Nanobody design against a DUF1659 domain-containing protein

The target is a DUF1659 domain-containing protein from Eubacteriales, or possibly one domain of it: MAVQAEVKSVKLQIKYLGEVVNGRQTYITKTYNRVKPNAQNQDIYDVGKIIAGLQTNPLYGISKSEDSGLSEA

The starting nanobody, numbered sequentially along its chain: QVQLVESGGGLVQAGGSLRLSCAASGYISDLYFMGWYRQAPGKERELVAGINFIFRTTYYADSVKGRFTISRDNAKNTVYLQMNSLKPEDTAVYYCAASDPEREEDLYWGQGTQVTVSS

The two are predicted to dock like this:
């Protein structure tokens, strides 16, 4: 009786450094919905880096957001 | 807590060079970003050069490209800013900044080091 997770959706998030405003560093986050649930992490990372290289804000972070359902096997 | 200590600032004639150092100390997890910002009087801080250690990328502001080089000590949480062909417009307080996974959107800041470029 093992609990299993099934991936329902995957998002790619790319976070950039924005301008400093009133002494605080700001951030710009771009979210890409509808990533294939079976996409490999290396491919998601590589796509994120390519997208980041097509714009001028400094790359700060690339993350995957994954939503999964839990059930018994 | 991370502490950042800058050094290497000073007064230099236009066309000259300076090398800034920033050492991170204290409780340090894996840092993933370190950078140099500068603030001229009456202006906001601006990022002039940065290293993202996770993605192994560097950033330079357009105003310093080709003149400034950011680098990292391979063994330490220390970064350097080599500043060549300095211009009076580079006059500012230079701040080191760093982040880590535990501080998500906050940066650690150093105290700043003055760089003054005379004509």
């Amino acid at each position: 009786m093992a609990v299993q997770a099934e991936v329902k959706s995957v998002k790619l998030q790319i976070k950039y450094l924005g301008e400093v405003v009133n002494g605080r560093q700001t951030y710009i986050t771009k979210t890409y919905n509808r990533v294939k649930p079976n996409a490999q992490n290396q491919d998601i990372y590589d796509v994120g880096k390519i997208i980041a290289g097509l714009q001028t804000n400094p790359l700060y972070g690339i993350s995957k957001s994954e939503d999964s359902g839990l059930s018994e096997a | 807590q991370v502490q950042l200590v800058e050094s290497g600032g000073g007064l230099v004639q236009a066309g000259g060079s300076l090398r800034l150092s920033c050492a991170a100390s204290g409780y340090i997890s894996d840092l993933y970003f370190m950078g140099w910002y500068r603030q001229a009087p009456g202006k906001e801080r601006e990022l002039v050069a940065g290293i993202n250690f996770i993605f192994r990328t560097t950033y330079y502001a357009d105003s310093v490209k080709g003149r400034f080089t950011i680098s990292r000590d391979n063994a330490k949480n220390t970064v350097y800013l080599q500043m060549n062909s300095l211009k009076p417009e580079d006059t500012a307080v230079y701040y080191c900044a760093a982040s880590d996974p535990e501080r998500e959107e906050d940066l650690y800041w150093g105290q700043g080091t003055q760089v003054t470029v005379s004509s």

All structures and binding effects described here are computed, not measured.

The first variant puts leucine in place of the binder's Tyr32, which rests against target Tyr60 from CDR1, and aspartate in place of Thr57, which grazes target Lys49 from CDR2. The pair is predicted to stabilize the complex and becomes the current lead. Leu32 has no steady contact, and Asp57 only brushes target Leu59. Binder Phe55 gains contact with target Tyr60, but other contacts disappear, so the interface offers no clear explanation.

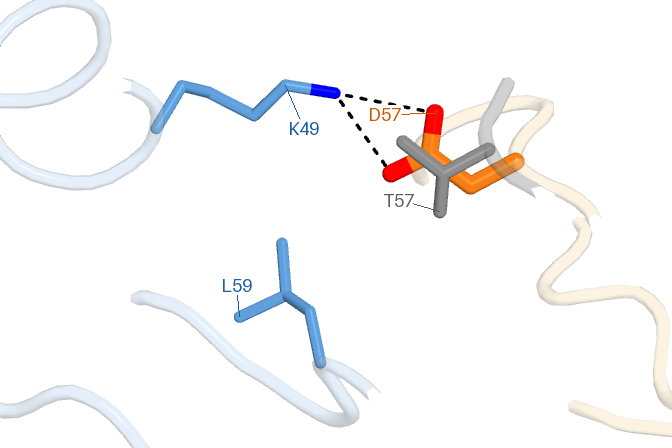
Aspartate (orange) in place of Thr57 (gray), with target Lys49 and Leu59 (blue). In every panel, a dashed line is a polar contact in that particular model; only those that persist from model to model count as bonds in the text.

Next, tyrosine replaces Phe33 in CDR1 and glycine replaces Phe55 in CDR2. Phe33 lies against target Leu17 and Tyr60, while Phe55 spans target Tyr45, Lys49 and Leu59 through Ile62. This variant is predicted to destabilize the complex severely. It cannot be placed reliably on the target. Losing the broad packing of Phe55 is a likely cause, though neither replacement is tested alone.

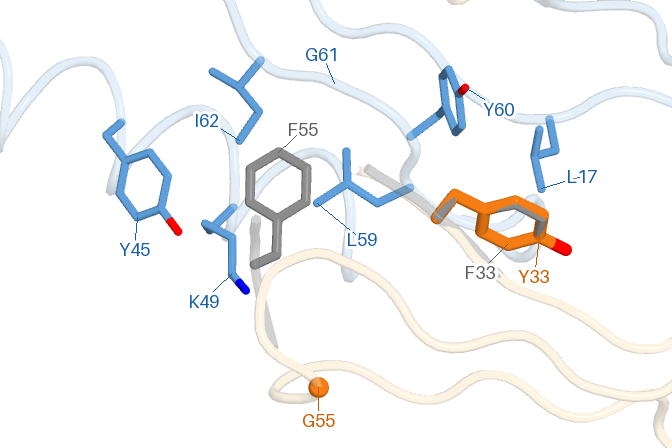
Glycine in place of Phe55 and tyrosine in place of Phe33, overlaid on the earlier design's pose, with target Leu17, Tyr45, Lys49 and Leu59 through Ile62.

Serine in place of Tyr59 in CDR2 comes with valine in place of Leu107 in CDR3. The old residues touch target Pro58 and Gln25, respectively. The predicted effect is to destabilize the complex. Both new residues keep those partners but may cover them less well, and binder Phe33 and Phe55 lose touch with target Tyr60.

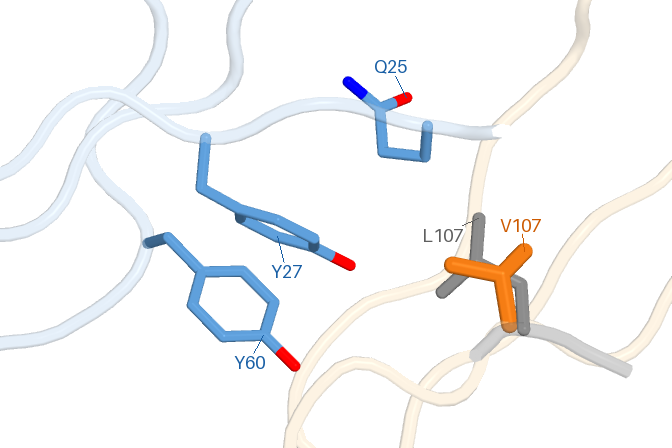
Valine in place of Leu107, with target Gln25, Tyr27 and Tyr60.

Asn52 in CDR2 hydrogen-bonds to the backbone of target Leu59 and Tyr60. Tryptophan in its place is predicted to destabilize the complex greatly. Trp52 still bonds to that backbone and adds packing on the same residues, so the contacts do not explain the loss. Perhaps the site accommodates a compact amide more easily than a bulky ring.

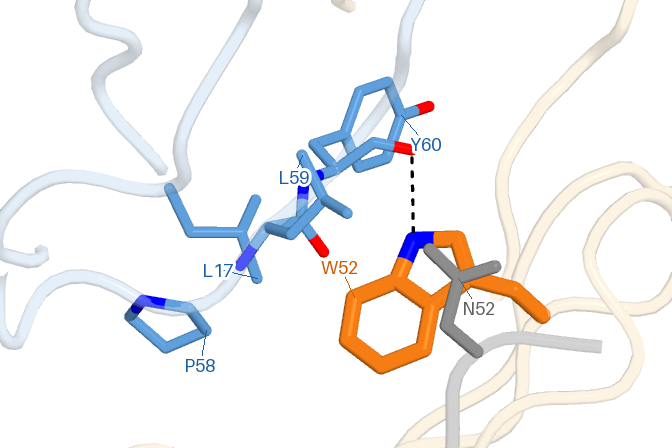
Tryptophan in place of Asn52, with target Leu17, Pro58, Leu59 and Tyr60.

In CDR3, histidine takes the place of Ser99, a hydrogen-bond partner of target Tyr60. The replacement is predicted to destabilize the complex. His99 touches target Gln25, Tyr27 and Tyr60 and hydrogen-bonds to Tyr27. However, binder Glu105 loses its salt bridge to target Lys15, and binder Glu104 its backbone hydrogen bond to target Tyr60, suggesting that the larger side chain displaces the loop.

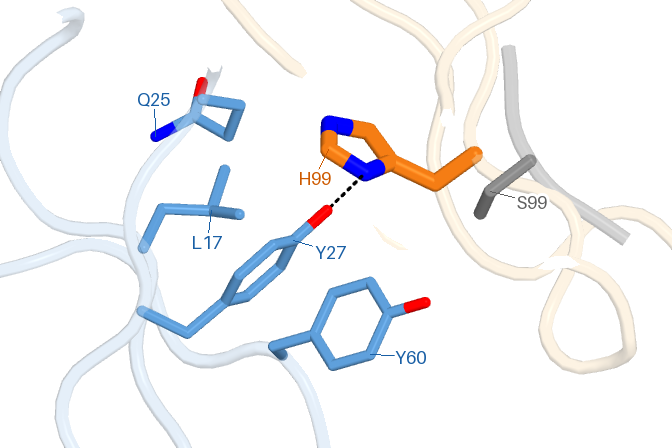
Histidine in place of Ser99, with target Leu17, Gln25, Tyr27 and Tyr60.

Another variant has tyrosine in place of Ser99, again changing the side chain bonded to target Tyr60. It is predicted to destabilize the complex sharply, and no dependable binding arrangement emerges. Together with the histidine result, this suggests that position 99 has little room for a ring.

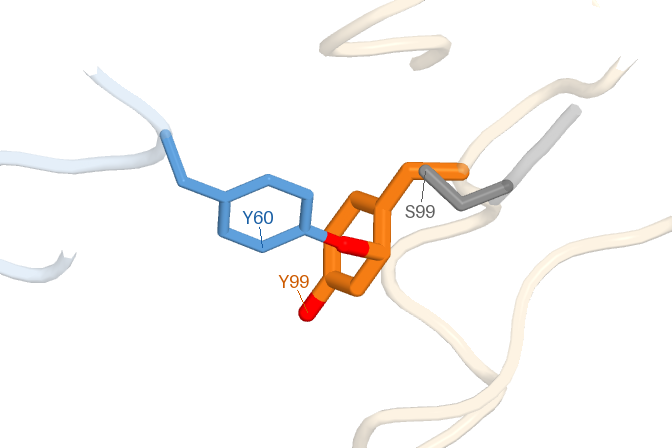
Tyrosine in place of Ser99, with target Tyr60.

Farther along CDR3, glutamine replaces Glu105 and proline replaces Leu107. Glu105 pairs with target Lys15 and meets target Tyr27 through packing and a backbone hydrogen bond, while Leu107 touches target Gln25. The predicted stability of the complex is essentially unchanged, and the current lead stays. Gln105 keeps only the backbone bond, and Pro107 still touches Gln25. Either the salt bridge matters little, or new contacts from binder Asp100 and Pro101 to target Tyr60 compensate.

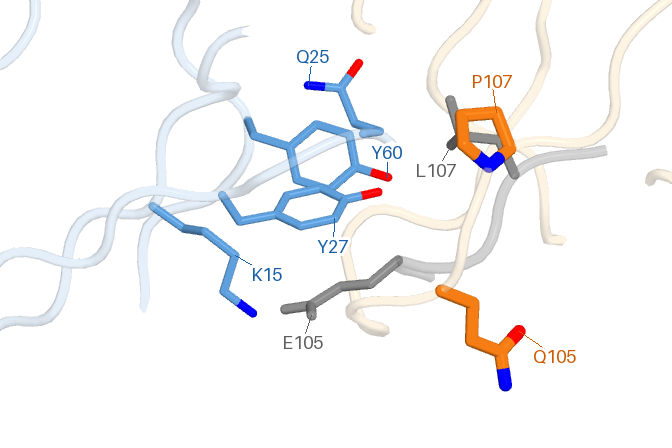
Glutamine in place of Glu105 and proline in place of Leu107, with target Lys15, Gln25, Tyr27 and Tyr60.

Arginine in place of Tyr59, which sits on target Pro58, is combined with phenylalanine in place of Glu105, the partner of target Lys15 and Tyr27. Together they are predicted to destabilize the complex strongly. The binder's position becomes uncertain. Lost ring packing on the proline or the shift toward positive charge could be responsible.

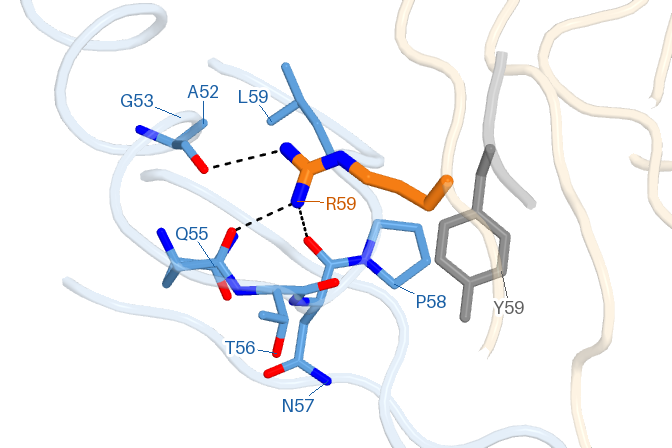
Arginine in place of Tyr59, with target Ala52, Gly53 and Gln55 through Leu59.

Within CDR2, aspartate replaces Asn52, which bonds to the target backbone at Leu59 and Tyr60, and alanine replaces Phe55, which covers the patch around target Tyr45 and Leu59. The combination is predicted to destabilize the complex severely, leaving no trustworthy model of the interface. Aspartate's side chain cannot donate a hydrogen bond as asparagine's does, and alanine offers little packing surface, so either may contribute.

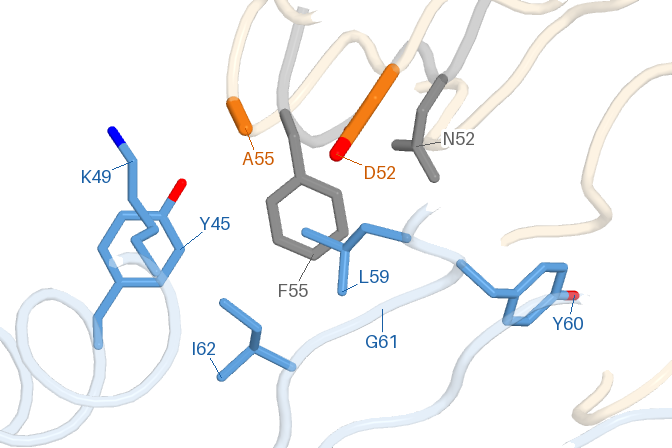
Alanine in place of Phe55 and aspartate in place of Asn52, with target Tyr45, Lys49 and Leu59 through Ile62.

Leu107 in CDR3 touches only target Gln25. Tryptophan in its place is predicted to stabilize the complex, and this variant becomes the current lead. Trp107 reaches target Leu17, Gln25, Tyr27 and Tyr60 and hydrogen-bonds to Tyr27. Its broad ring, which carries a hydrogen-bond donor, probably fills space that leucine leaves open on this partly polar surface.

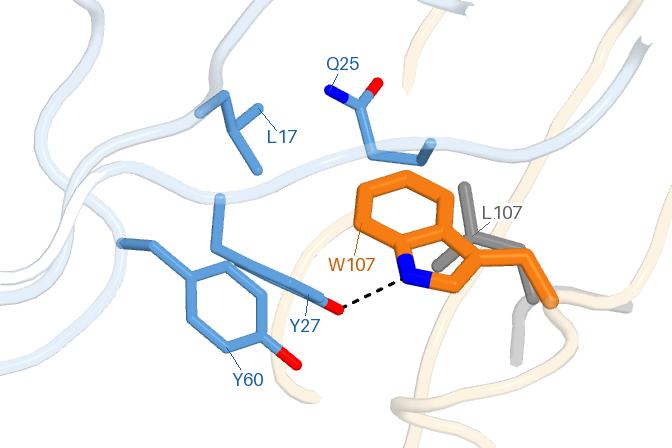
Tryptophan in place of Leu107, with target Leu17, Gln25, Tyr27 and Tyr60.

Tyrosine then replaces binder Glu105, whose backbone now bonds to target Arg24, and threonine replaces Trp107, which lies across target Leu17, Gln25, Tyr27 and Tyr60. These replacements are predicted to destabilize the complex greatly. Tyr105 merely skims target Tyr27, and Thr107 keeps the hydrogen bond to Tyr27 without the packing. That hints that the ring's surface matters, although the change at 105 and lost contact between binder Glu104 and target Tyr60 may also count.

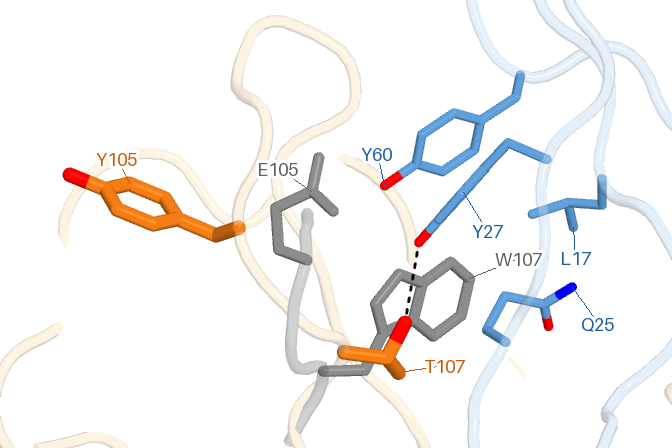
Threonine in place of Trp107 and tyrosine in place of Glu105, with target Leu17, Gln25, Tyr27 and Tyr60.

Leucine in place of Phe55 is paired with tyrosine in place of Asp100 in CDR3. Phe55 touches target Tyr45, Leu59, Gly61 and Ile62, whereas Asp100 has no lasting contact. The variant is predicted to stabilize the complex and takes over as the current lead. Leu55 keeps that packing except on Ile62, and its backbone bonds to target Lys49. Tyr100 lightly touches target Tyr60, and binder Glu104 gains a salt bridge to target Lys15. Both loops may sit better, but neither replacement can be credited alone.

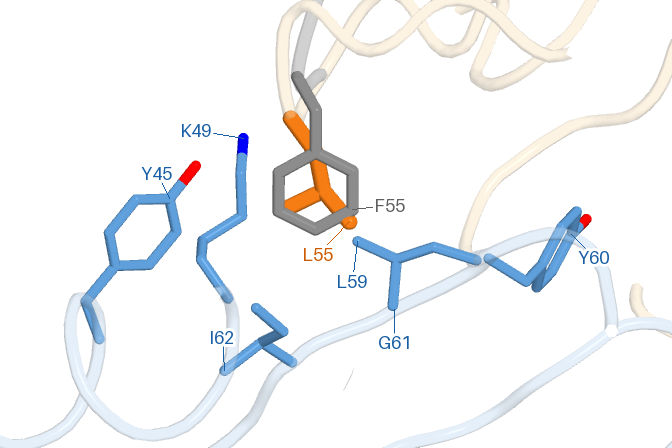
Leucine in place of Phe55, with target Tyr45, Lys49 and Leu59 through Ile62.

The next variant has lysine in place of Asn52, the backbone partner of target Leu59 and Tyr60, and methionine in place of Trp107, which contacts target Leu17, Gln25, Tyr27 and Tyr60. It is predicted to destabilize the complex sharply. No reliable binding mode is found, plausibly because anchors in CDR2 and CDR3 are disturbed at once.

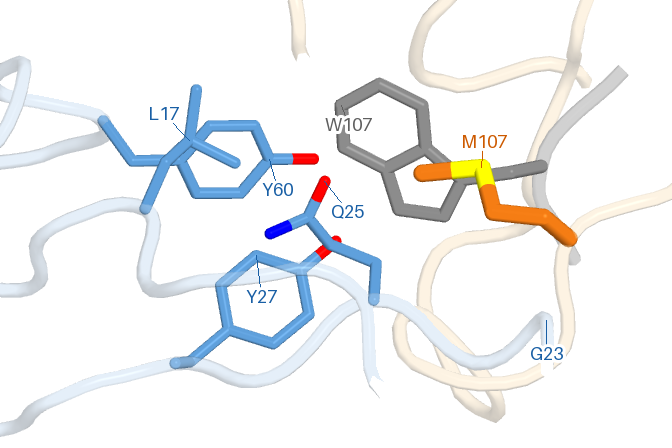
Methionine in place of Trp107, with target Leu17, Gly23, Gln25, Tyr27 and Tyr60.

Isoleucine replaces binder Leu32, which now rests on target Tyr60, and aspartate replaces Tyr59, the neighbor of target Pro58. The prediction is that they destabilize the complex. Both contacts persist, and Asp59 adds a hydrogen bond to the backbone of target Leu59, so no lost contact accounts for the result. A small charged group may suit the proline less well than an aromatic ring.

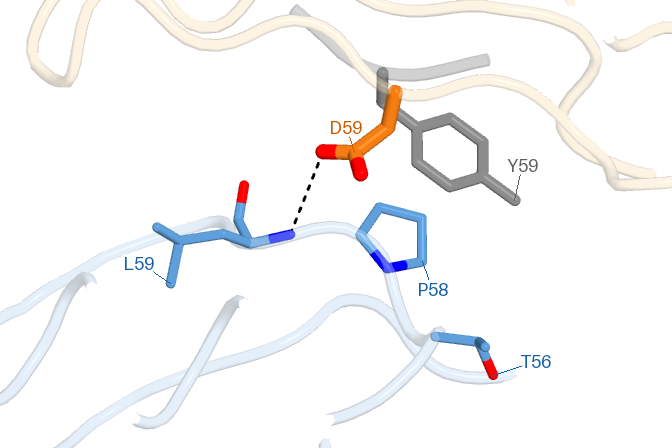
Aspartate in place of Tyr59, with target Thr56, Pro58 and Leu59.

Phenylalanine goes in place of both Leu55 and Glu104. Leu55 contacts target Tyr45, Lys49, Leu59 and Gly61, while Glu104 forms a salt bridge with target Lys15 and a backbone hydrogen bond to target Tyr27. This pair is predicted to destabilize the complex. Phe55 packs broadly and binder Asp57 gains a salt bridge to target Lys49, but Phe104 finds no steady partner. Losing the glutamate's interactions is a plausible cost, though position 55 may share in it.

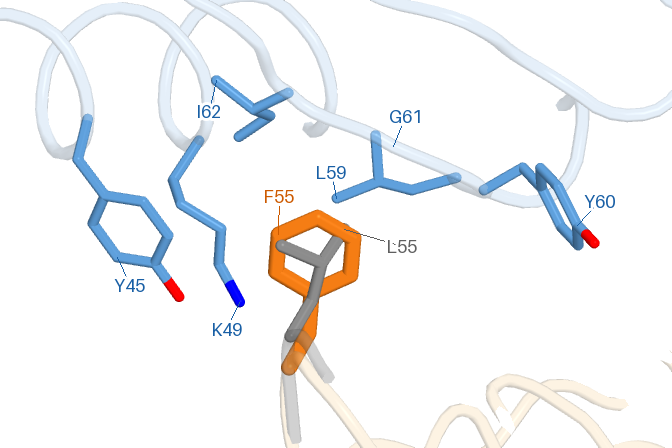
Phenylalanine in place of Leu55, with target Tyr45, Lys49 and Leu59 through Ile62.

Serine in place of Leu55, which lies against target Tyr45, Leu59 and Gly61, accompanies arginine in place of Tyr59, which covers target Pro58. They are predicted to destabilize the complex strongly. The binder cannot be positioned with confidence, possibly because polar side chains serve these packing sites poorly.

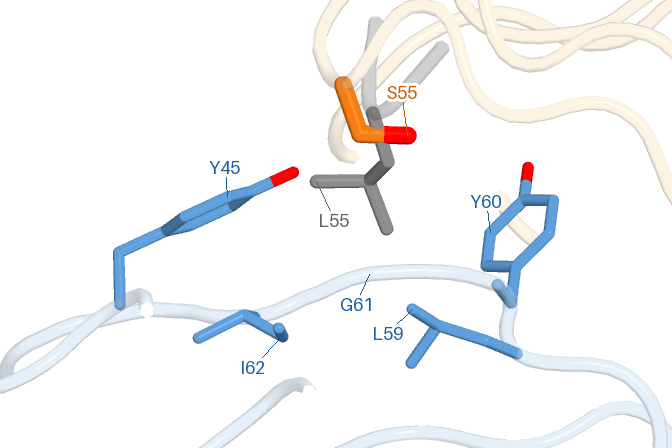
Serine in place of Leu55, with target Tyr45 and Leu59 through Ile62.

The best design overall carries Leu32, Leu55, Asp57, Tyr100 and Trp107. Its interface is modelled with confidence, and its complex is predicted to be far more stable than the starting one.

Its sequence is: QVQLVESGGGLVQAGGSLRLSCAASGYISDLLFMGWYRQAPGKERELVAGINFILRDTYYADSVKGRFTISRDNAKNTVYLQMNSLKPEDTAVYYCAASYPEREEDWYWGQGTQVTVSS

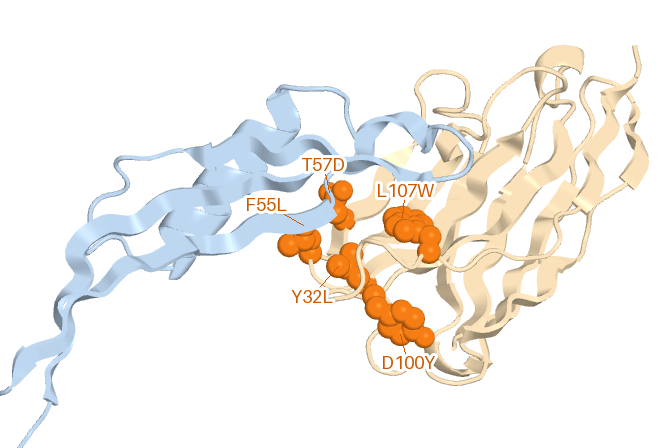
The whole final complex, with the target pale blue, the binder pale orange and the side chains that differ from the start as orange spheres.

The predictions favor a binder that surrounds target Tyr60 and packs on the neighboring strands. The best-supported gain is tryptophan at binder position 107, covering target Leu17, Gln25 and Tyr60 and bonding to Tyr27. Small polar residues are favored at 52 and 99: asparagine for the backbone of target Leu59 and Tyr60, and serine for Tyr60. Paired replacements point less firmly to a substantial hydrophobic side chain such as leucine at 55, against target Tyr45 and Leu59, tyrosine at 59 over target Pro58, and glutamate at 104 beside target Lys15. Binder Leu32 and Phe33 add packing on target Tyr60, while framework residues Tyr37, Glu44, Arg45 and Leu47 contact the target but remain untested.

The predictions disfavor bulky rings at 52 and 99. They also disfavor variants with a charge at 52 or 59, a tiny side chain at 55, or threonine or methionine in place of Trp107, although each of those is seen only alongside another replacement. Added contacts alone do not reliably signal a more stable predicted complex.